# Designing a nanobody against an HscB homolog

The target is the co-chaperone protein HscB homolog from a Saprospiraceae bacterium.

Target sequence: MNYFELFEIPVSFELDTVELKRKYYVLSKTFHPDRFTLKSETEQLLALNQSTEINKAYRTLKERQSRIRYILELKGVIFVEGQEKVPQDFLMEMMEINESLMELKLDPEPSSIRRIEKQIEEIETSLGKEISAVMELIDLDNPDESKLELVKIYYLKTKYLQRLRENLFN

Starting nanobody, numbered sequentially rather than by an antibody scheme: EVQLVESGGGLVQAGESLRLSCAASGSSDIILIMGWYRQPPGKQREGVAAISIFGTTEYAESVKGRFAISKANAKNTVYLQMNSLRPEDTAVYYCKVIGFNGDYWGQGTQVTVSS

Predicted complex (target, then binder):
Amino acid sequence: MNYFELFEIPVSFELDTVELKRKYYVLSKTFHPDRFTLKSETEQLLALNQSTEINKAYRTLKERQSRIRYILELKGVIFVEGQEKVPQDFLMEMMEINESLMELKLDPEPSSIRRIEKQIEEIETSLGKEISAVMELIDLDNPDESKLELVKIYYLKTKYLQRLRENLFN
Amino acid sequence: EVQLVESGGGLVQAGESLRLSCAASGSSDIILIMGWYRQPPGKQREGVAAISIFGTTEYAESVKGRFAISKANAKNTVYLQMNSLRPEDTAVYYCKVIGFNGDYWGQGTQVTVSS
Repeated sequence: MNYFELFEIPVSFELDTVELKRKYYVLSKTFHPDRFTLKSETEQLLALNQSTEINKAYRTLKERQSRIRYILELKGVIFVEGQEKVPQDFLMEMMEINESLMELKLDPEPSSIRRIEKQIEEIETSLGKEISAVMELIDLDNPDESKLELVKIYYLKTKYLQRLRENLFN
Repeated sequence: EVQLVESGGGLVQAGESLRLSCAASGSSDIILIMGWYRQPPGKQREGVAAISIFGTTEYAESVKGRFAISKANAKNTVYLQMNSLRPEDTAVYYCKVIGFNGDYWGQGTQVTVSS
């Protein structure tokens, strides 16, 4: 049973996070450990394991990046940890931001932080706009492998940008 | 109320198998967990196996690898496949359902394993 089936929602890159949260609260209350304190050890352990899975499913589906990765893996896209890299042309586009981050660490100026943050946001918005059209064309019941690869590249780029943003605030 | 009908108990030799079934009927509650307890002669009732509506299973340590719980959602039916039976498995076996509004018990079925 996958996480979308657990919440009784269709597999989709876009979802109603308000409705997801509502379904999460219903399931979380239903299997809450307090309801099982007087049950058998087997039933208590089962409720705990089910509650843990519900929480993991919610955390995975509520966040866009983890939701996208989960869908890609569900549809057979493979991630080899430590070997997945963004395209070289994207890295070249990021050189200016990386140089600005290095300069900021030597001279932390608030206006420079805001400027770099805005550059990252603009790139994230542009990438999101591009992939949205691709995502709308994917039939997730019979997905085009080349379109799934485009979504994978998008995911990798957003992870890279998130790491840059983390460096900005450290 | 939920009504529970158990079947499949009986007398068998050590090393043989039995399959218990329990059908839940009635629509007064939402079924969350179905499972099996047993009460050996002169001992307290103990949990054996349980399955959630999502198919998550747990077993008592004494039956792991020998017993398998499964369900048929369309029939609200739970099964207990008991393999490699031992004299120590001799007990009255009870179907149990945990509903949203309360717990429900079957009347029990006798399982006797002779050496």

All structures here are models, and every binding outcome is predicted from them rather than measured.

## The CDR2 and CDR3 loops

The first design combines I53V in the binder's CDR2 with F100Q in CDR3. I53 only grazes target F31, while F100 forms a backbone hydrogen bond to target R35. Predicted affinity increases greatly, and this design becomes the incumbent, the best so far and the base for further mutations. V53 still grazes F31, Q100 lies lightly against target T30 and R35, and binder Y37 loses a hydrogen bond to target S40. These contacts do not explain the gain, and neither mutation can be credited alone.

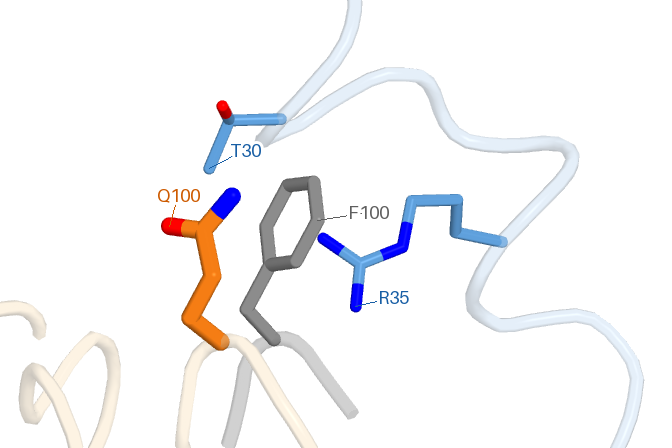
F100Q near target T30 and R35, with the old side chain in gray, the new one in orange and target residues in blue. Each close-up shows one of several predicted models, with close polar atoms joined by dashes; the text follows the consensus of the predictions, so the two can differ.

Next, E58Y replaces a CDR2 glutamate that rests against target L45 and L46 and hydrogen-bonds to N49. Predicted affinity is far lower. The model finds no reliable pose, so the new contacts are unknown, but a rigid ring may fit poorly where a slender, flexible side chain reached N49.

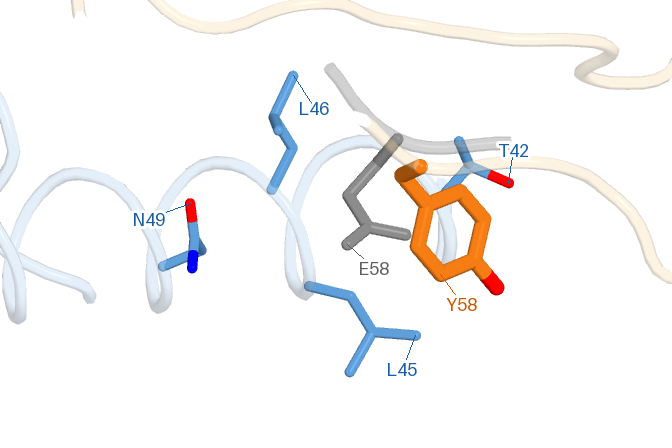
E58Y beside target T42, L45, L46 and N49.

S52V and I98K are tried together. In CDR2, S52 hydrogen-bonds to target Q50; in CDR3, I98 sits against target F36, K39 and E43. The pair is predicted to weaken binding severely, and no convincing complex emerges. Either could be responsible: valine has no hydroxyl for Q50, and lysine brings a positive charge toward F36 and K39.

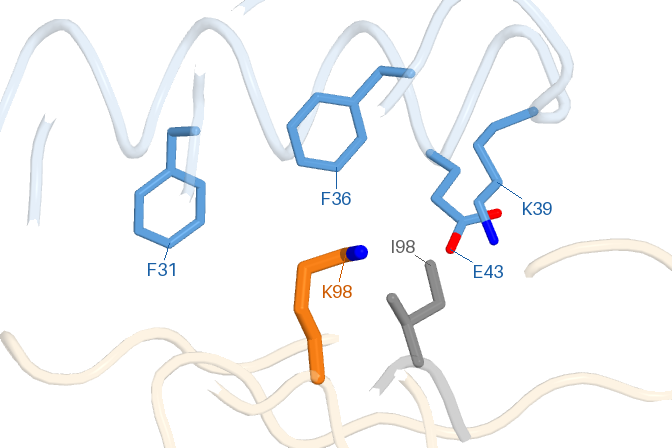
I98K among target F31, F36, K39 and E43.

## CDR1 and the neighboring loops

The next design pairs L32V in CDR1 with G99D in CDR3. L32 leans on target T30 and F31, and G99 brushes target R35. Predicted affinity decreases sharply. V32 keeps the same partners, and D99 forms no salt bridge with R35. Small shifts elsewhere, including a hydrogen bond from binder Q100 to T30, do not account for the loss. The loop may need glycine's backbone freedom, though this pair cannot establish that.

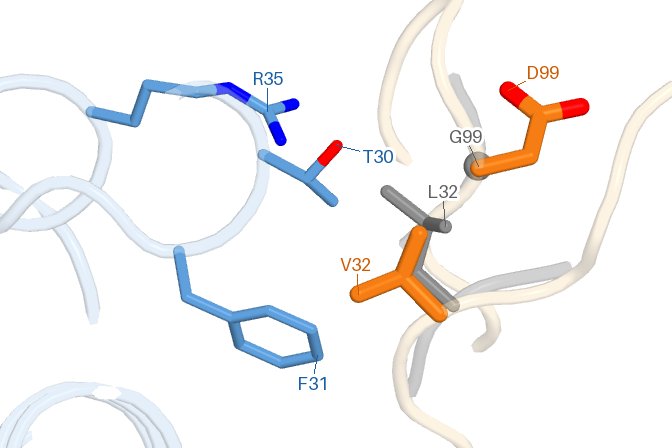
L32V and G99D with target T30, F31 and R35.

I51L and E58S both alter CDR2, where I51 has only slight contact with target L46 and E58 spans target L45, L46 and N49. Predicted affinity is lower. L51 remains marginal, while S58 keeps the leucine contacts and hydrogen-bonds to the backbone of target T42, but no longer bonds to N49. That lost bond is a plausible cause, although I51L may contribute.

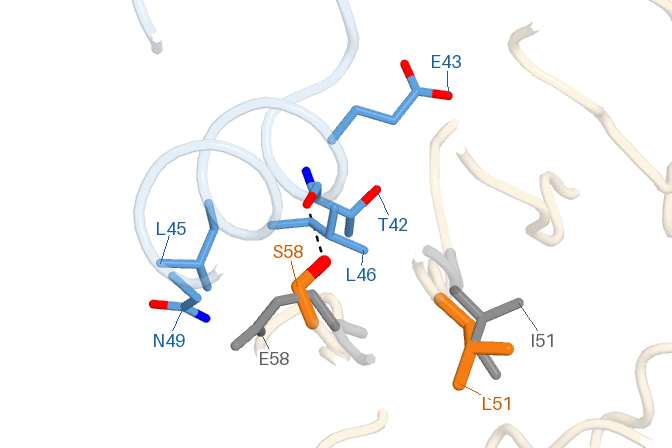
E58S and I51L near target T42, E43, L45, L46 and N49.

I33K changes a CDR1 isoleucine nestled against target F36 and L46. The predicted result is much weaker binding, and the model cannot place the nanobody with confidence. Burying a charge against nonpolar side chains costs it its surrounding water, which probably makes lysine unsuitable here.

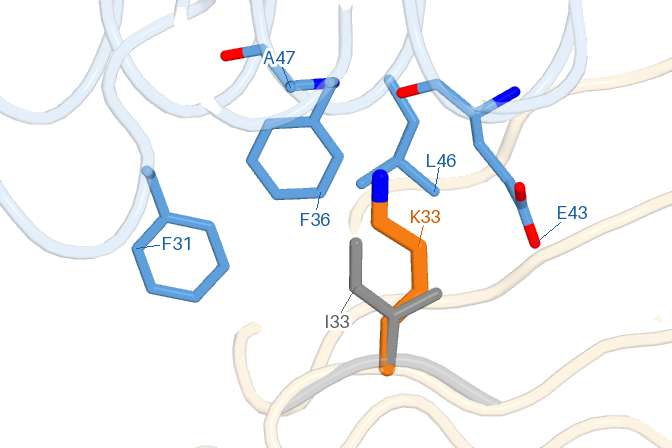
I33K laid onto the incumbent's pose, with target F31, F36, E43, L46 and A47.

## The helix from L45 to E53

In CDR2, T56M replaces a threonine that hydrogen-bonds to target Q50. The mutation is predicted to strengthen binding, and the design becomes the incumbent, now carrying I53V, F100Q and T56M. M56 gives up the hydrogen bond but stretches along target L46, N49, Q50 and E53. Even polar residues offer carbon surface to a flexible methionine, and this broader packing seems to outweigh the lost bond.

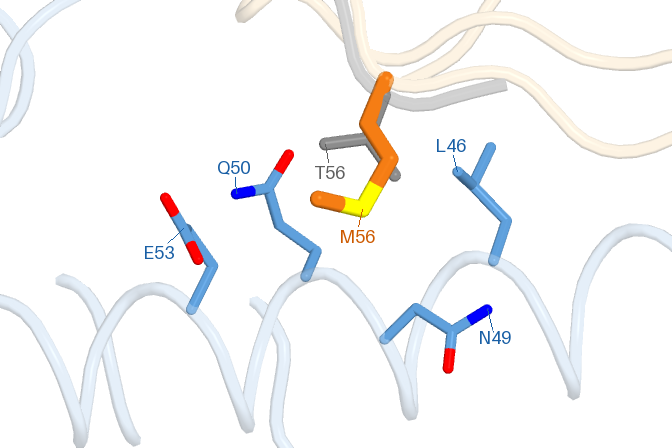
T56M along target L46, N49, Q50 and E53.

L32V returns, this time with T57I in CDR2. L32 contacts target T30 and F31, whereas T57 scarcely reaches target L46. Predicted affinity is about the same, so the incumbent stays. Both new residues keep their predecessors' contacts. Binder I33 and S52 now touch F31, and binder G99 gains a backbone hydrogen bond to target R35, showing that extra contacts need not bring a predicted gain.

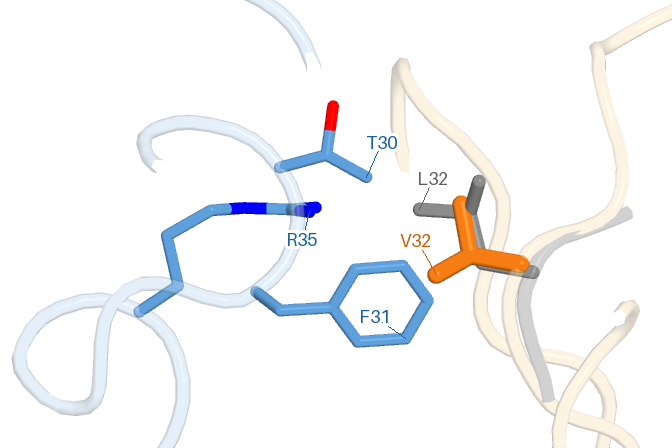
L32V next to target T30, F31 and R35.

E58W puts tryptophan in place of the glutamate that meets target L45, L46 and N49. Predicted affinity decreases steeply. W58 touches target T42 and L45 but loses both L46 and the N49 hydrogen bond, and binder Y37 no longer packs against target E43. As with tyrosine, the likely difficulty is a bulky ring that cannot reproduce glutamate's fit.

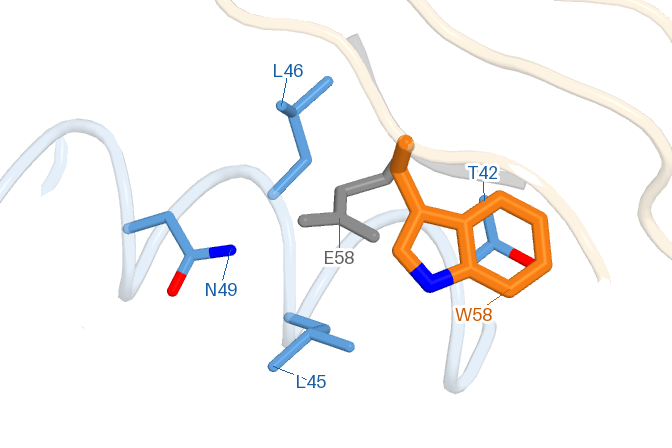
E58W with target T42, L45, L46 and N49.

Another design joins the reversion M56T to I98E. M56 covers target L46, N49, Q50 and E53, and I98 contacts target F36, K39 and E43. Together they are predicted to weaken binding greatly. T56 hydrogen-bonds to Q50 and E53 but gives up methionine's packing. E98 forms a salt bridge with K39, yet loses F36 and sits near the like-charged E43. Undoing T56M probably explains part of the loss, and placing a charge between oppositely charged neighbors may add to it.

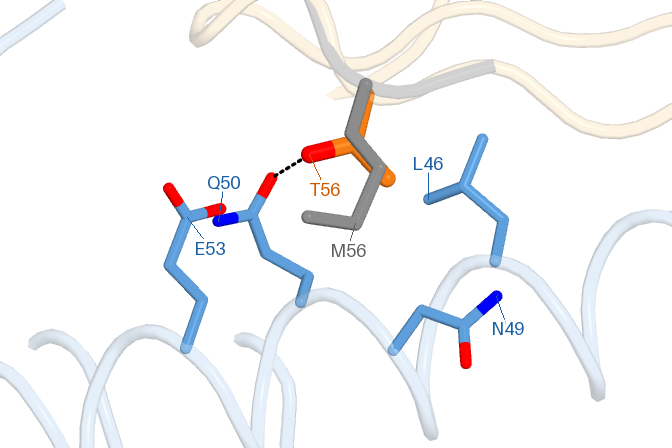
M56T beside target L46, N49, Q50 and E53.

## CDR1 positions 32 and 28

L32V is now made alone, shortening the side chain that meets target T30 and F31. Predicted affinity is essentially unchanged, and the incumbent keeps leucine. V32 holds both contacts, and the neighboring adjustments seen with T57I recur. Either aliphatic residue appears adequate, which points to G99D as the likelier cause of the earlier loss, although that design lacked M56.

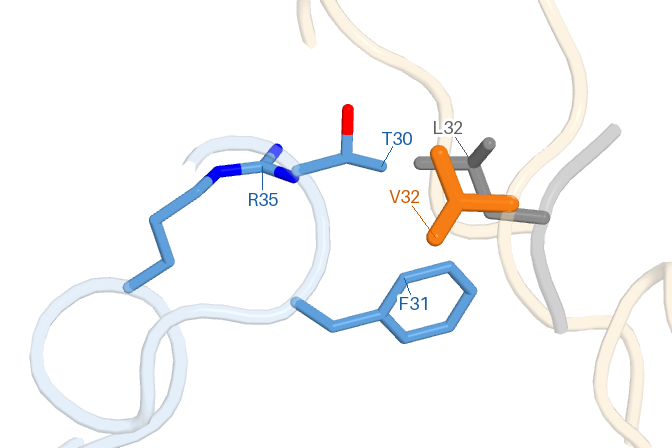
L32V on its own, with target T30, F31 and R35.

S28D introduces a negative charge at a CDR1 position with no persistent target contact. Predicted affinity stays level, and the mutation is not kept. D28 also finds no steady partner, so its charge presumably remains in solvent.

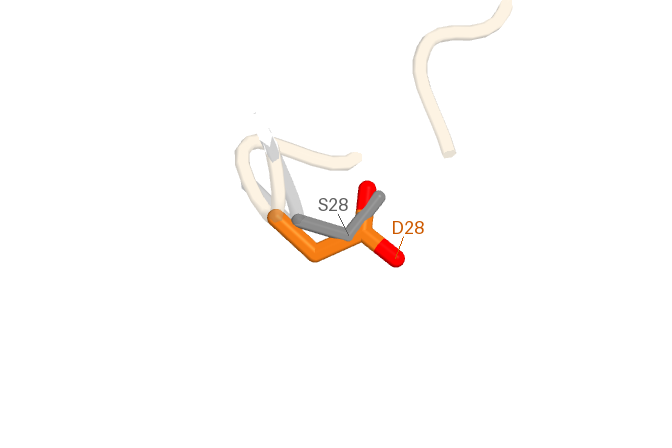
S28D, with no target residue close enough to be drawn.

## The surface around F31 and L46

F54R is combined with E58S, both in CDR2. F54 lies against target M1, L27, F31 and Q50, and E58 against L45, L46 and N49. Predicted affinity is much lower. R54 gains a salt bridge to target E8 and a hydrogen bond to the backbone of L6, but leaves L27 and F31. S58 again trades N49 for the backbone of T42. The new polar bonds appear to be poor compensation, though the two mutations' effects cannot be separated.

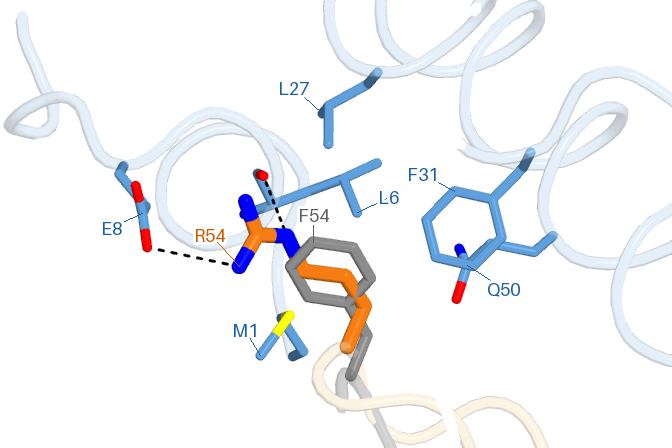
F54R among target M1, L6, E8, L27, F31 and Q50.

F54I changes the same phenylalanine alone, offering target M1, L27, F31 and Q50 a branched aliphatic side chain. A large decrease in affinity is predicted. I54 touches target M1, L6 and Q50 but, like arginine, misses L27 and F31, and binder M56 loses target L46. Hydrophobicity alone seems insufficient; the site probably needs the reach and flat face of the ring.

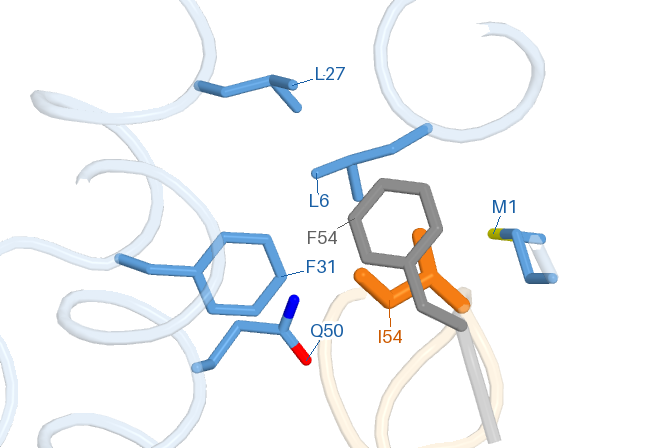
F54I with target M1, L6, L27, F31 and Q50.

T57Y enlarges the CDR2 residue that only skims target L46. Predicted affinity hardly moves, and the incumbent stands. Y57 makes the same faint contact, while binder Q100 gains a backbone hydrogen bond to target R35 and binder M56 loses L46. Since isoleucine is also tolerated, this side chain probably points away from the interface.

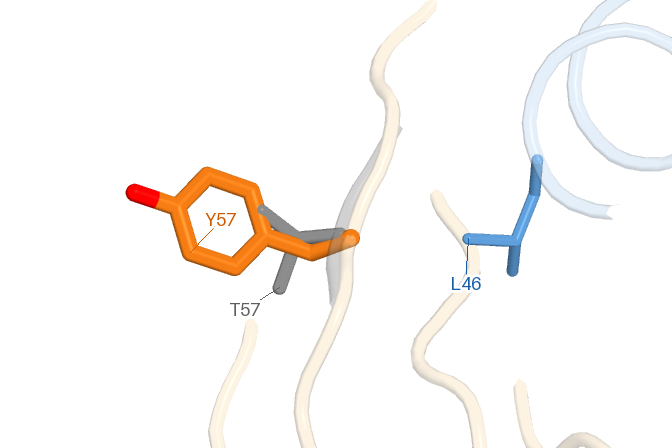
T57Y near target L46.

S52R comes with the reversion V53I. Binder S52 touches target L46 and hydrogen-bonds to Q50, while binder V53 just grazes target F31. This design is predicted to weaken binding drastically and has no dependable pose. Isoleucine at 53 allows a modeled complex in the starting design, so suspicion falls on arginine crowding a space suited to serine, though the reversion may also cost something.

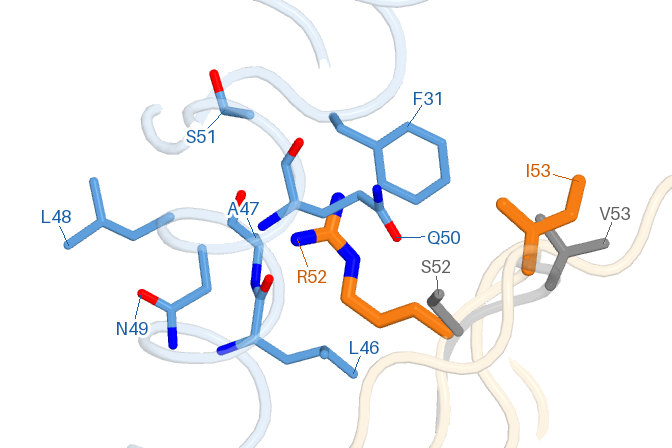
S52R and V53I laid onto the incumbent's pose, with target F31 and the stretch from L46 to S51.

I33F and I51F introduce rings into CDR1 and CDR2. I33 contacts target F36 and L46, and I51 is at the fringe of L46. Predicted affinity decreases. F33 keeps its partners and adds target F31 and A47, F51 remains peripheral, and binder M56 loses L46. The added bulk may disturb neighboring packing, but which ring is responsible is unresolved.

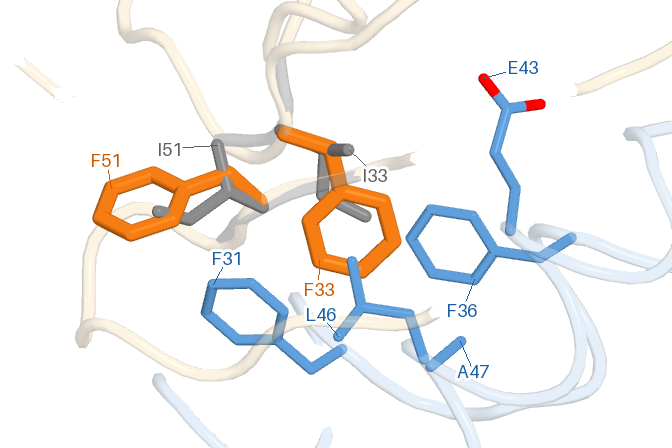
I33F and I51F near target F31, F36, E43, L46 and A47.

## What the predictions favor

The best design overall carries I53V, T56M and F100Q. Its predicted affinity is far higher than that of the start, and its modeled interface is of moderate confidence.

Final sequence: EVQLVESGGGLVQAGESLRLSCAASGSSDIILIMGWYRQPPGKQREGVAAISVFGMTEYAESVKGRFAISKANAKNTVYLQMNSLRPEDTAVYYCKVIGQNGDYWGQGTQVTVSS

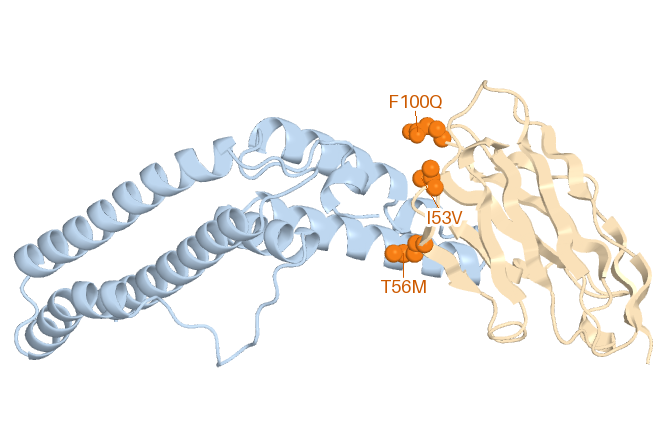
The final complex, with the target in pale blue, the binder in pale orange and the side chains that differ from the start as orange spheres.

The predictions favor nonpolar side chains fitted closely to the target's helical surface: phenylalanine at binder position 54 for target L27 and F31, isoleucine at 33 for F36 and L46, isoleucine at 98 for F36, and methionine at 56 along L46, N49, Q50 and E53. V53 and Q100 are favored as a pair, for reasons the contacts leave open.

Polar contacts surround this packing. The models favor a small serine at binder position 52 for target Q50 and glutamate at 58 for N49. Binder Y37 hydrogen-bonds to target S40 and E43, and binder K96 and D103 form salt bridges with target E43 and K39, respectively, although these binder residues are never varied. Positions 28, 32 and 57 tolerate the substitutions tried without predicted benefit.

The predictions argue against a charge at 33, large rings at 58 and loss of the ring at 54. Less directly, because the mutations come in pairs, they disfavor charges at 98, replacing S52 or G99, serine at 58, and rings at 33 and 51 together. For this target, they favor preserving close nonpolar packing over trading it for a new salt bridge.